# Side-chain changes in a minibinder for a DUF3577 protein

The target is a DUF3577 domain-containing protein from a Betaproteobacteria bacterium.

Target sequence: MSNAANNTSGYFDLHVEGLGYLNRIRRVTPRKGSEFLACTIEALRGATDDVEKSRFDVRISGEVAKAAVLALESAVMVDKKSVLIGFKLGDIFAEHFVLEKGDRKGEVACVIKGRLLQVKWAKVDGSSFEIPLIEKPAKTGTNG

Starting binder: MELTQEEIDRLYAVADEYFAENGGETPMFPTEGMTAEDLAANIFYYLTRNSDVPDTPEAKEEFWRRFREY

Here is the predicted structure of the unmutated complex.
């Protein structure tokens, strides 16, 4: 059936899902384009009794994911707590660069980049954290 | 010689501020086993290649001053 892909936000469905630690939440001001929110995810991989990690450097995509990351920002950046999330990433790709200074000069470094599409759940220091819902303008004050 | 996670976090904080002020993004360097000097030198190198920060002694001294004082 034609046009099924027209319901996406202009991206193909190259998705990665898993769990990992949320770190390095920051605002990026690119030379071209608008400011965006970004983070690093240390995704758990391998056997559950021999855990390894893969690092992703992703931009936050969409209002729902952005709200979730912002709600966790102080836990990660100020309180320095361990924040584990269930995530969905999209549009992943590898970049490389060469270390140009120091004892490791000449080493090729790789980074996996992409978009954080969804934070499915979160735990802060092992305790469940409620992911905020995206609603119409915030309800402040009392219930009527 | 080797960086603690706290020092790595501080180096990235300085780098992110610099890139925010000058345009561009901080690359995600491999930091395991890297000294603060090596990490900072690589950050400055890529800053000069990917932003308006010039590759001059004065700019390098200013970068290191902000790193040391952060």

Every structure and every change in binding described here comes from a computer model's assessment of predicted interfaces, and none has been measured.

1. What does F19L do in the binder's first helix, where F19 only grazes the target's T29? Prediction: binding is essentially unchanged, and the starting design stays. Leucine brushes the target's R24 instead, and the binder's T26 picks up a hydrogen bond to that arginine. Both side chains seem too peripheral to matter much.

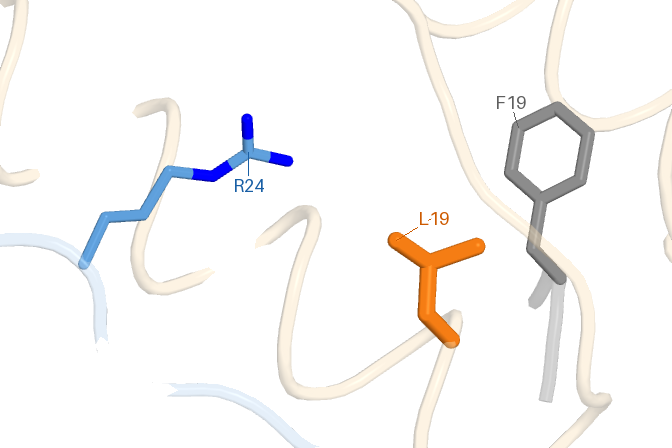
F19L beside the target's R24, with the old side chain in gray, the new one in orange and target residues in blue. Here and below, any dashes link polar atoms that lie close in one sampled model; some don't hold up in repeat predictions, and the text doesn't count them.

2. How does M28E fare, putting a charge where the binder's loop methionine rests against the target's R55, D57 and V111? Prediction: the mutant comes out ahead and becomes the best design so far. Glutamate keeps those contacts and adds a salt bridge to the target's R24 and a hydrogen bond to its T40. These polar partners probably outweigh the like charge of the target's D57 nearby.

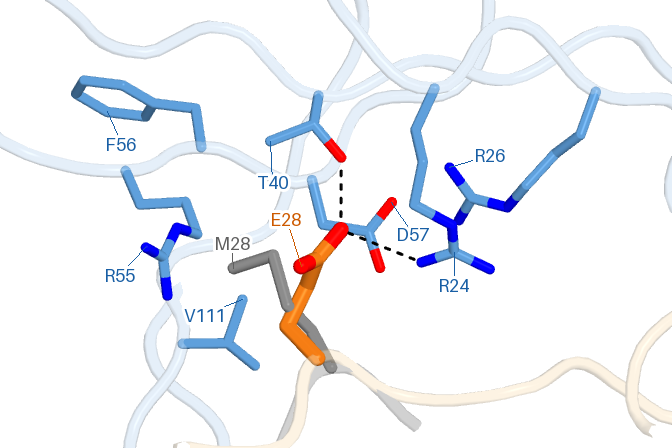
M28E among the target's R24, T40, R55, D57 and V111.

3. What about E28H, replacing the binder glutamate that pairs with the target's R24 but lies near its acidic D57? Prediction: binding is weaker, so E28 stays. Histidine hydrogen-bonds to the target's R24, T40 and D57, but the salt bridge is gone. A mostly neutral ring is apparently a poor exchange for a negative charge here.

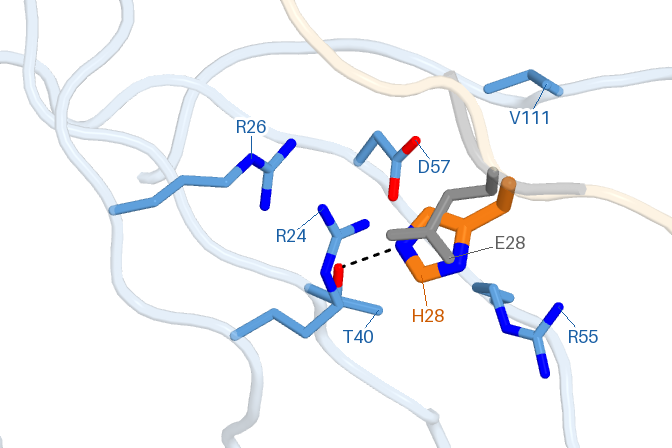
E28H with the target's R24, T40, R55 and D57.

4. What happens with E25D, shortening a binder loop residue that touches the target's V28 and forms salt bridges with its R26 and K113? Prediction: a gain, making this the best design so far, with M28E retained. Aspartate gives up K113 and bridges the target's R24 and R26, while the backbone of the binder's T26 hydrogen-bonds to R24. The shorter acid may draw the loop more snugly against these arginines.

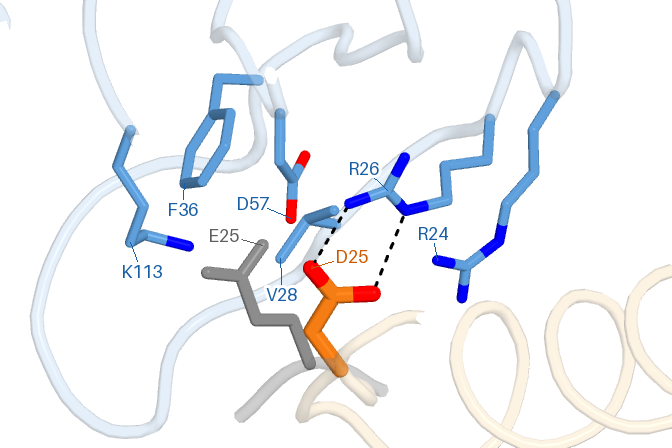
E25D with the target's R24, R26, V28, D57 and K113.

5. Does D9I matter, at a position in the binder's first helix that now has no lasting contact with the target? Prediction: the effect is neutral, and the change is not kept. Isoleucine finds no steady partner either. The starting design's salt bridge from D9 to the target's K80 has already disappeared, so there is probably little to lose.

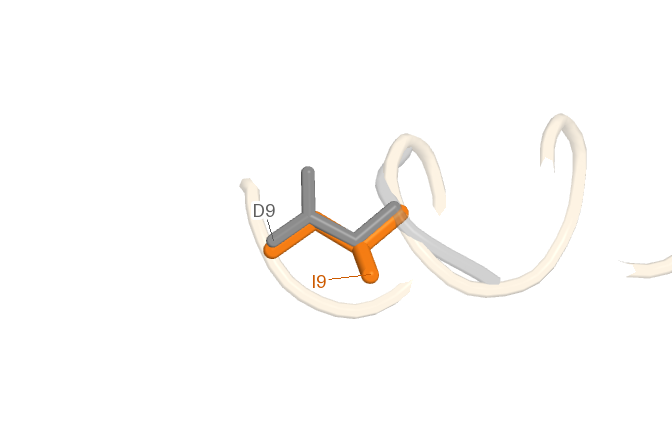
D9I, with no target residue close enough to draw.

6. What comes of Y12W/E28N? The binder's Y12 lies against the target's R24, while its E28 now forms salt bridges with R24 and R55 and a hydrogen bond with T40. Prediction: a large loss. Tryptophan still touches R24, but asparagine trades the glutamate's partners for the target's D57, and the binder's D25 loses its salt bridges too. The broken charge network is a likely cause, although neither change is tested alone.

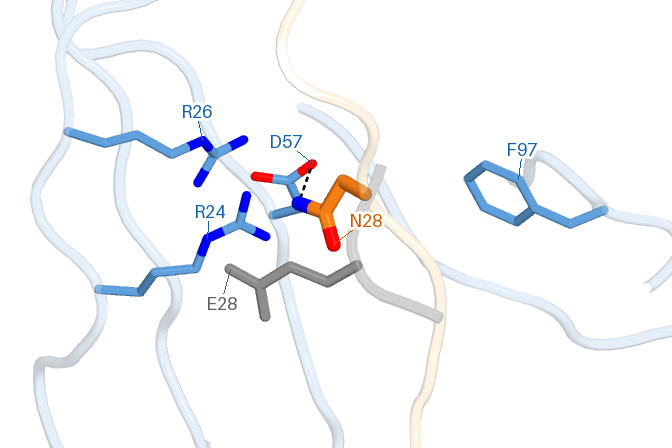
E28N near the target's R24, R26, D57 and F97, with the old binder laid onto the new pose.

7. How does the binder's loop respond to P27N, which replaces a proline lying against the target's F97? Prediction: the effect is negative. Asparagine still touches F97, but the binder's D25, T26 and E28 each lose an interaction with the target's R24. Proline restricts the backbone, and that stiffness may hold its neighbors in position.

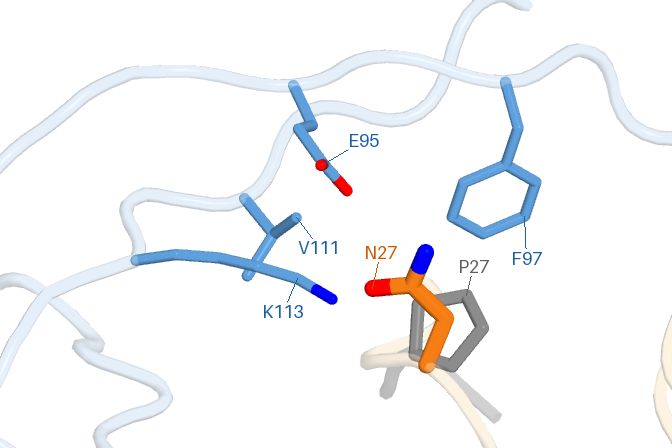
P27N beside the target's F97 and V111.

8. What does G24Y do to a binder loop glycine whose backbone hydrogen-bonds to the backbone of the target's T29? Prediction: this mutant falls far behind. Tyrosine only skims the target's R24 and V28, the backbone bond disappears, and the binder's D25 loses its salt bridge to R24. The loop may depend on a shape that glycine adopts easily and a bulky residue does not.

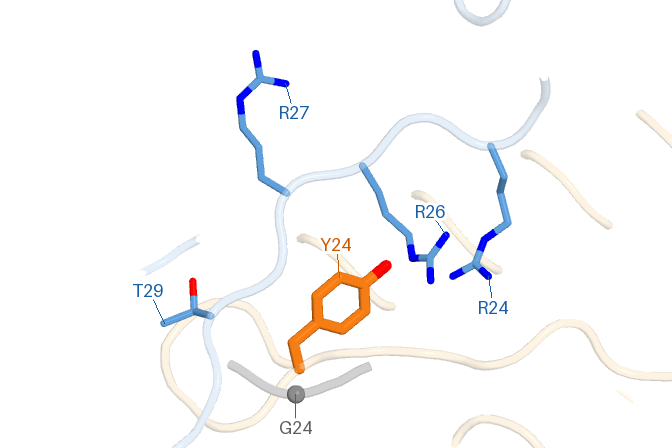
G24Y with the target's R24, R26, R27 and T29.

9. And A20S/F67L? The binder's A20, in the first helix, brushes the target's R27, while its F67, in the third, has no steady target contact. Prediction: binding is stronger, and both changes join M28E and E25D in the best design so far. Serine lightly touches the target's R27 and T29, and leucine stays off the interface. Elsewhere, the binder's P27, N42 and D52 gain contacts with the target's V111, L99 and R31, respectively, though the backbone bond from binder G24 is lost. A subtle repositioning is plausible, but neither change can take the credit alone.

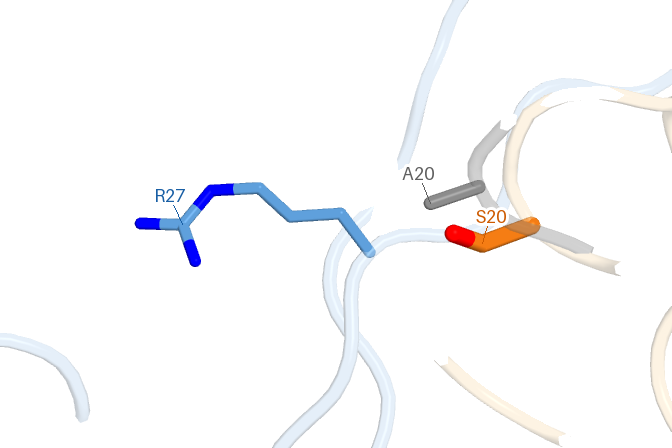
A20S next to the target's R27.

10. What follows from E28Y, exchanging the binder acid that bridges the target's R24 and R55 for an aromatic ring? Prediction: a loss. Tyrosine still lies against the target's R24, T40 and R55, but without the salt bridges or the hydrogen bond to T40. Covering the same surface is apparently not enough.

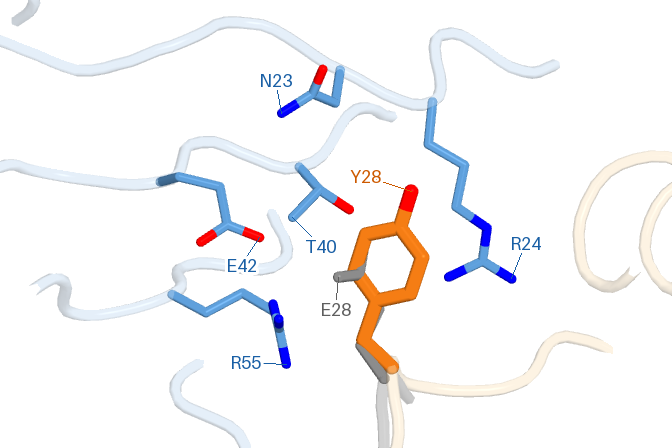
E28Y with the target's R24, T40, E42 and R55.

11. How does E28W compare, placing a larger ring where the binder's glutamate meets the target's R24, T40 and R55? Prediction: binding is much weaker. Tryptophan touches both arginines but loses T40 entirely. Like tyrosine it lacks the charge, and its extra bulk may make the fit poorer still.

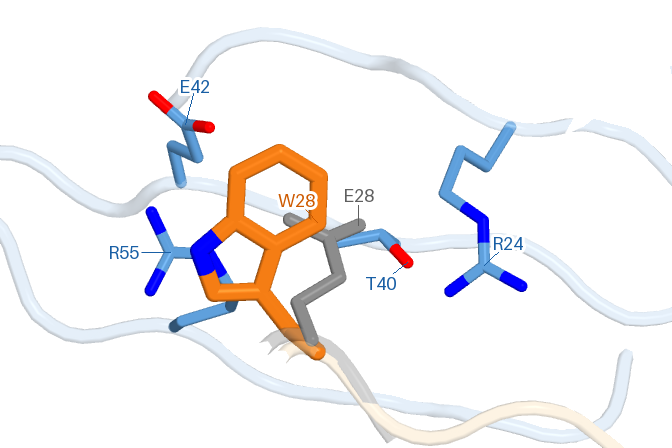
E28W with the target's R24, T40, E42 and R55.

12. What is the effect of F29L/D38E? The binder's loop residue F29 sits against the target's F97 and L99, and its D38, in the second helix, touches the target's G102 near the acidic D103. Prediction: the effect is strongly negative. Leucine keeps F97 but loses L99, while glutamate adds a hydrogen bond to the backbone of D103 and remains near its charge. Reduced hydrophobic contact is a reasonable suspect, but the two changes cannot be separated.

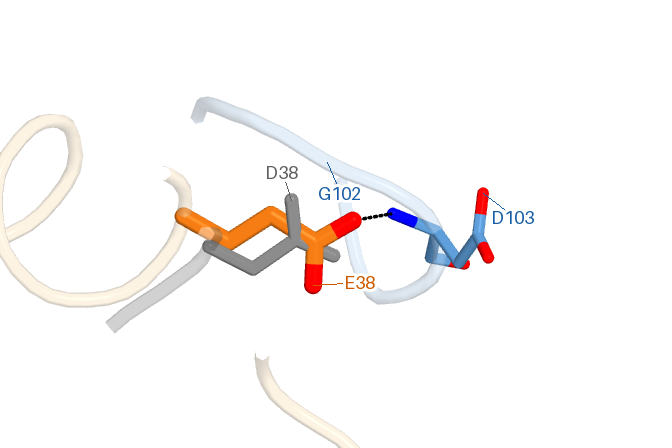
D38E beside the target's G102 and D103.

13. Where does D25S lead, given that the binder's aspartate pairs with the target's R24 and R26 but also sits near its D57? Prediction: the mutant comes out well behind. Serine still touches the target's V28 and hydrogen-bonds to R26, but forms no salt bridge. Attraction to the arginines seems to be worth far more than relief from the neighboring acid.

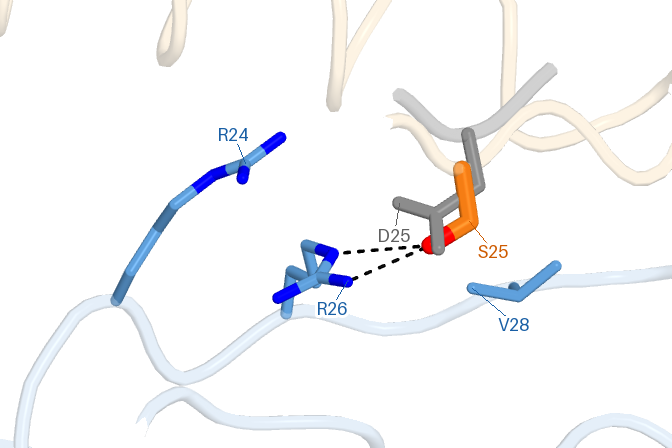
D25S with the target's R24, R26 and V28.

14. What about D25N, which keeps the shape of the binder's aspartate but removes the charge it offers the target's R24 and R26? Prediction: binding is weaker, though the drop is smaller than with serine. Asparagine also hydrogen-bonds to R26 and touches the target's V28. New bonds from the binder's S20 and G23 to the backbone at the target's R27 and T29 may cushion the loss. Since the shape is nearly the same, the missing charge is the likely problem.

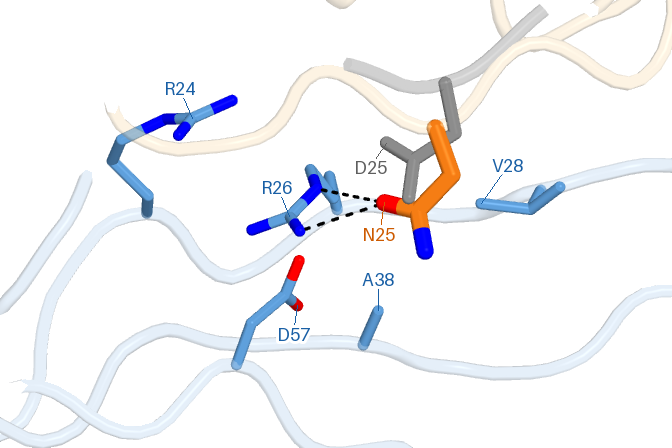
D25N with the target's R24, R26, V28 and D57.

15. How does P30L fare, at a binder loop proline nestled among the target's L99, R104 and A109? Prediction: a large loss. Leucine leaves all of these and merely grazes the target's R55, and the binder's E28 loses its salt bridge to the target's R24. Proline's compact ring probably both fits this spot and shapes the loop, which another hydrophobic side chain need not do.

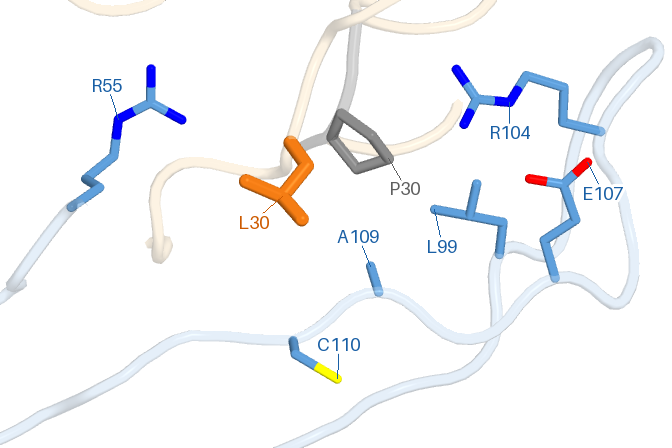
P30L with the target's R55, L99, R104 and A109.

16. What does D52Y do in a later binder loop, where the aspartate forms a salt bridge with the target's R31? Prediction: binding is far weaker. Tyrosine hardly reaches R31, and the binder's P27 and N42 lose their contacts with the target's V111 and L99. The charge pair may help hold the wider interface in place.

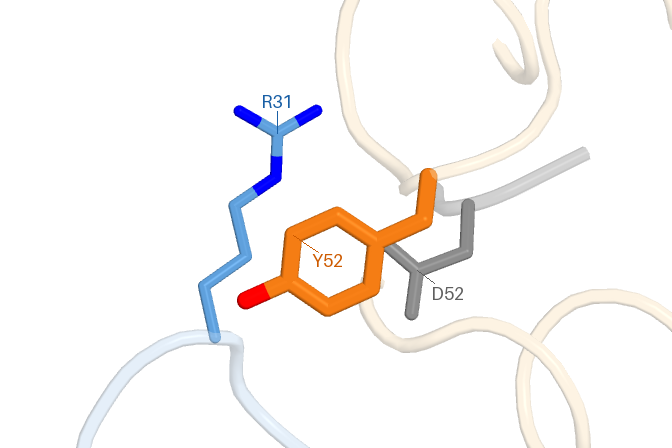
D52Y beside the target's R31.

17. What happens when F29E puts an acid in place of the binder ring that lies against the target's F97 and L99? Prediction: the effect is negative, and large. Glutamate still touches both, while the binder's N42 loses contact with L99. A charge against these hydrophobic side chains probably gives up favorable water contacts and gets no partner in return.

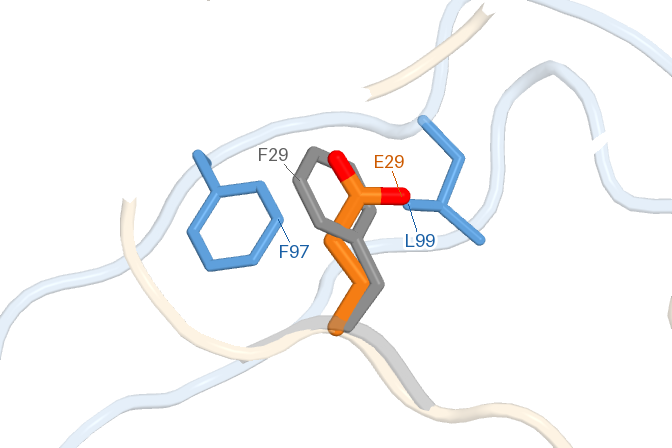
F29E against the target's F97 and L99.

18. How does Y45K work out in the binder's second helix, where tyrosine lies along the target's E100 and K101? Prediction: the mutant comes out behind. Lysine touches the same residues without forming a salt bridge, though the binder's R49 gains one with E100. The binder's N42 also loses the target's L99. A broad ring may simply support this target loop better than a flexible chain.

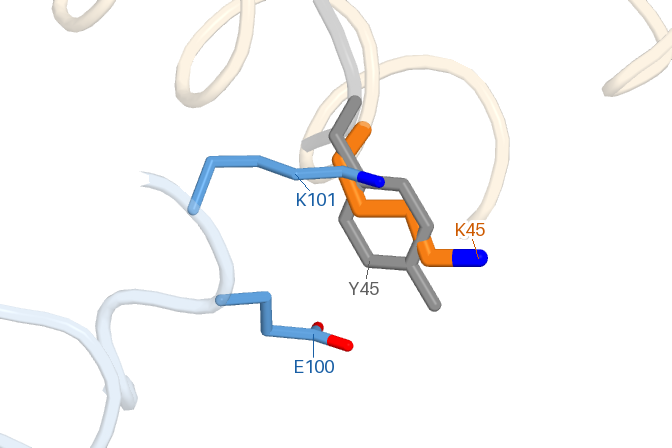
Y45K alongside the target's E100 and K101.

19. What comes of N42Q, lengthening a binder helix residue that touches the target's L99 and K101 and hydrogen-bonds to the backbone of E100 and K101? Prediction: a loss, so asparagine stays. Glutamine makes the same contacts, and elsewhere the changes are mixed, including less contact between the binder's D52 and the target's R31. The contacts do not clearly explain the result.

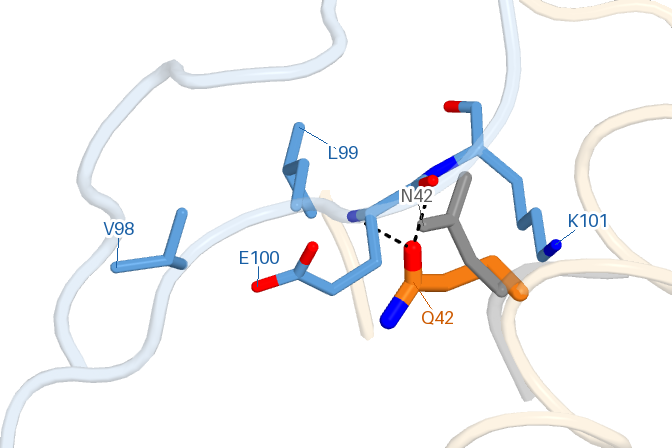
N42Q with the target's L99, E100 and K101.

The best design overall is mutant 9, which carries A20S/E25D/M28E/F67L. Its predicted binding is much stronger than that of the starting design, and its interface is modelled with confidence.

Final binder: MELTQEEIDRLYAVADEYFSENGGDTPEFPTEGMTAEDLAANIFYYLTRNSDVPDTPEAKEEFWRRLREY

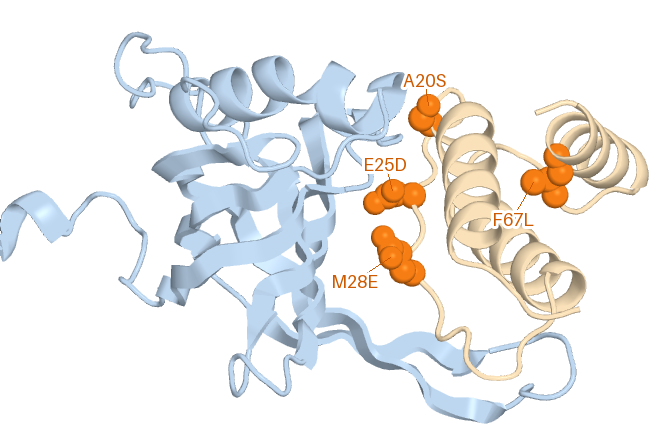
The final complex, with the target in pale blue, the binder in pale orange and the side chains that differ from the start as orange spheres.

So what does this target want from a binder? The predictions favor acids facing its arginines: aspartate at binder position 25 for the target's R24 and R26, glutamate at 28 for R24, R55 and T40, and aspartate at 52 for R31. Length matters as well as charge, since aspartate does better than glutamate at 25. Neutral or aromatic substitutes at these positions all come out behind in the prediction.

The hydrophobic patch around the target's F97, L99, A109 and V111 is best served, among the residues tried, by the binder's P27, F29 and P30, with glycine kept at 24 earlier in the same loop. Along the target's E100 and K101, the predictions favor the binder's N42 and Y45. Binder positions 9 and 19 tolerate the changes tried, and S20 and L67 are supported only as a pair. The predictions argue against removing the paired acids, adding bulk at 24 or 28, replacing the loop prolines, or putting a charge against the hydrophobic patch.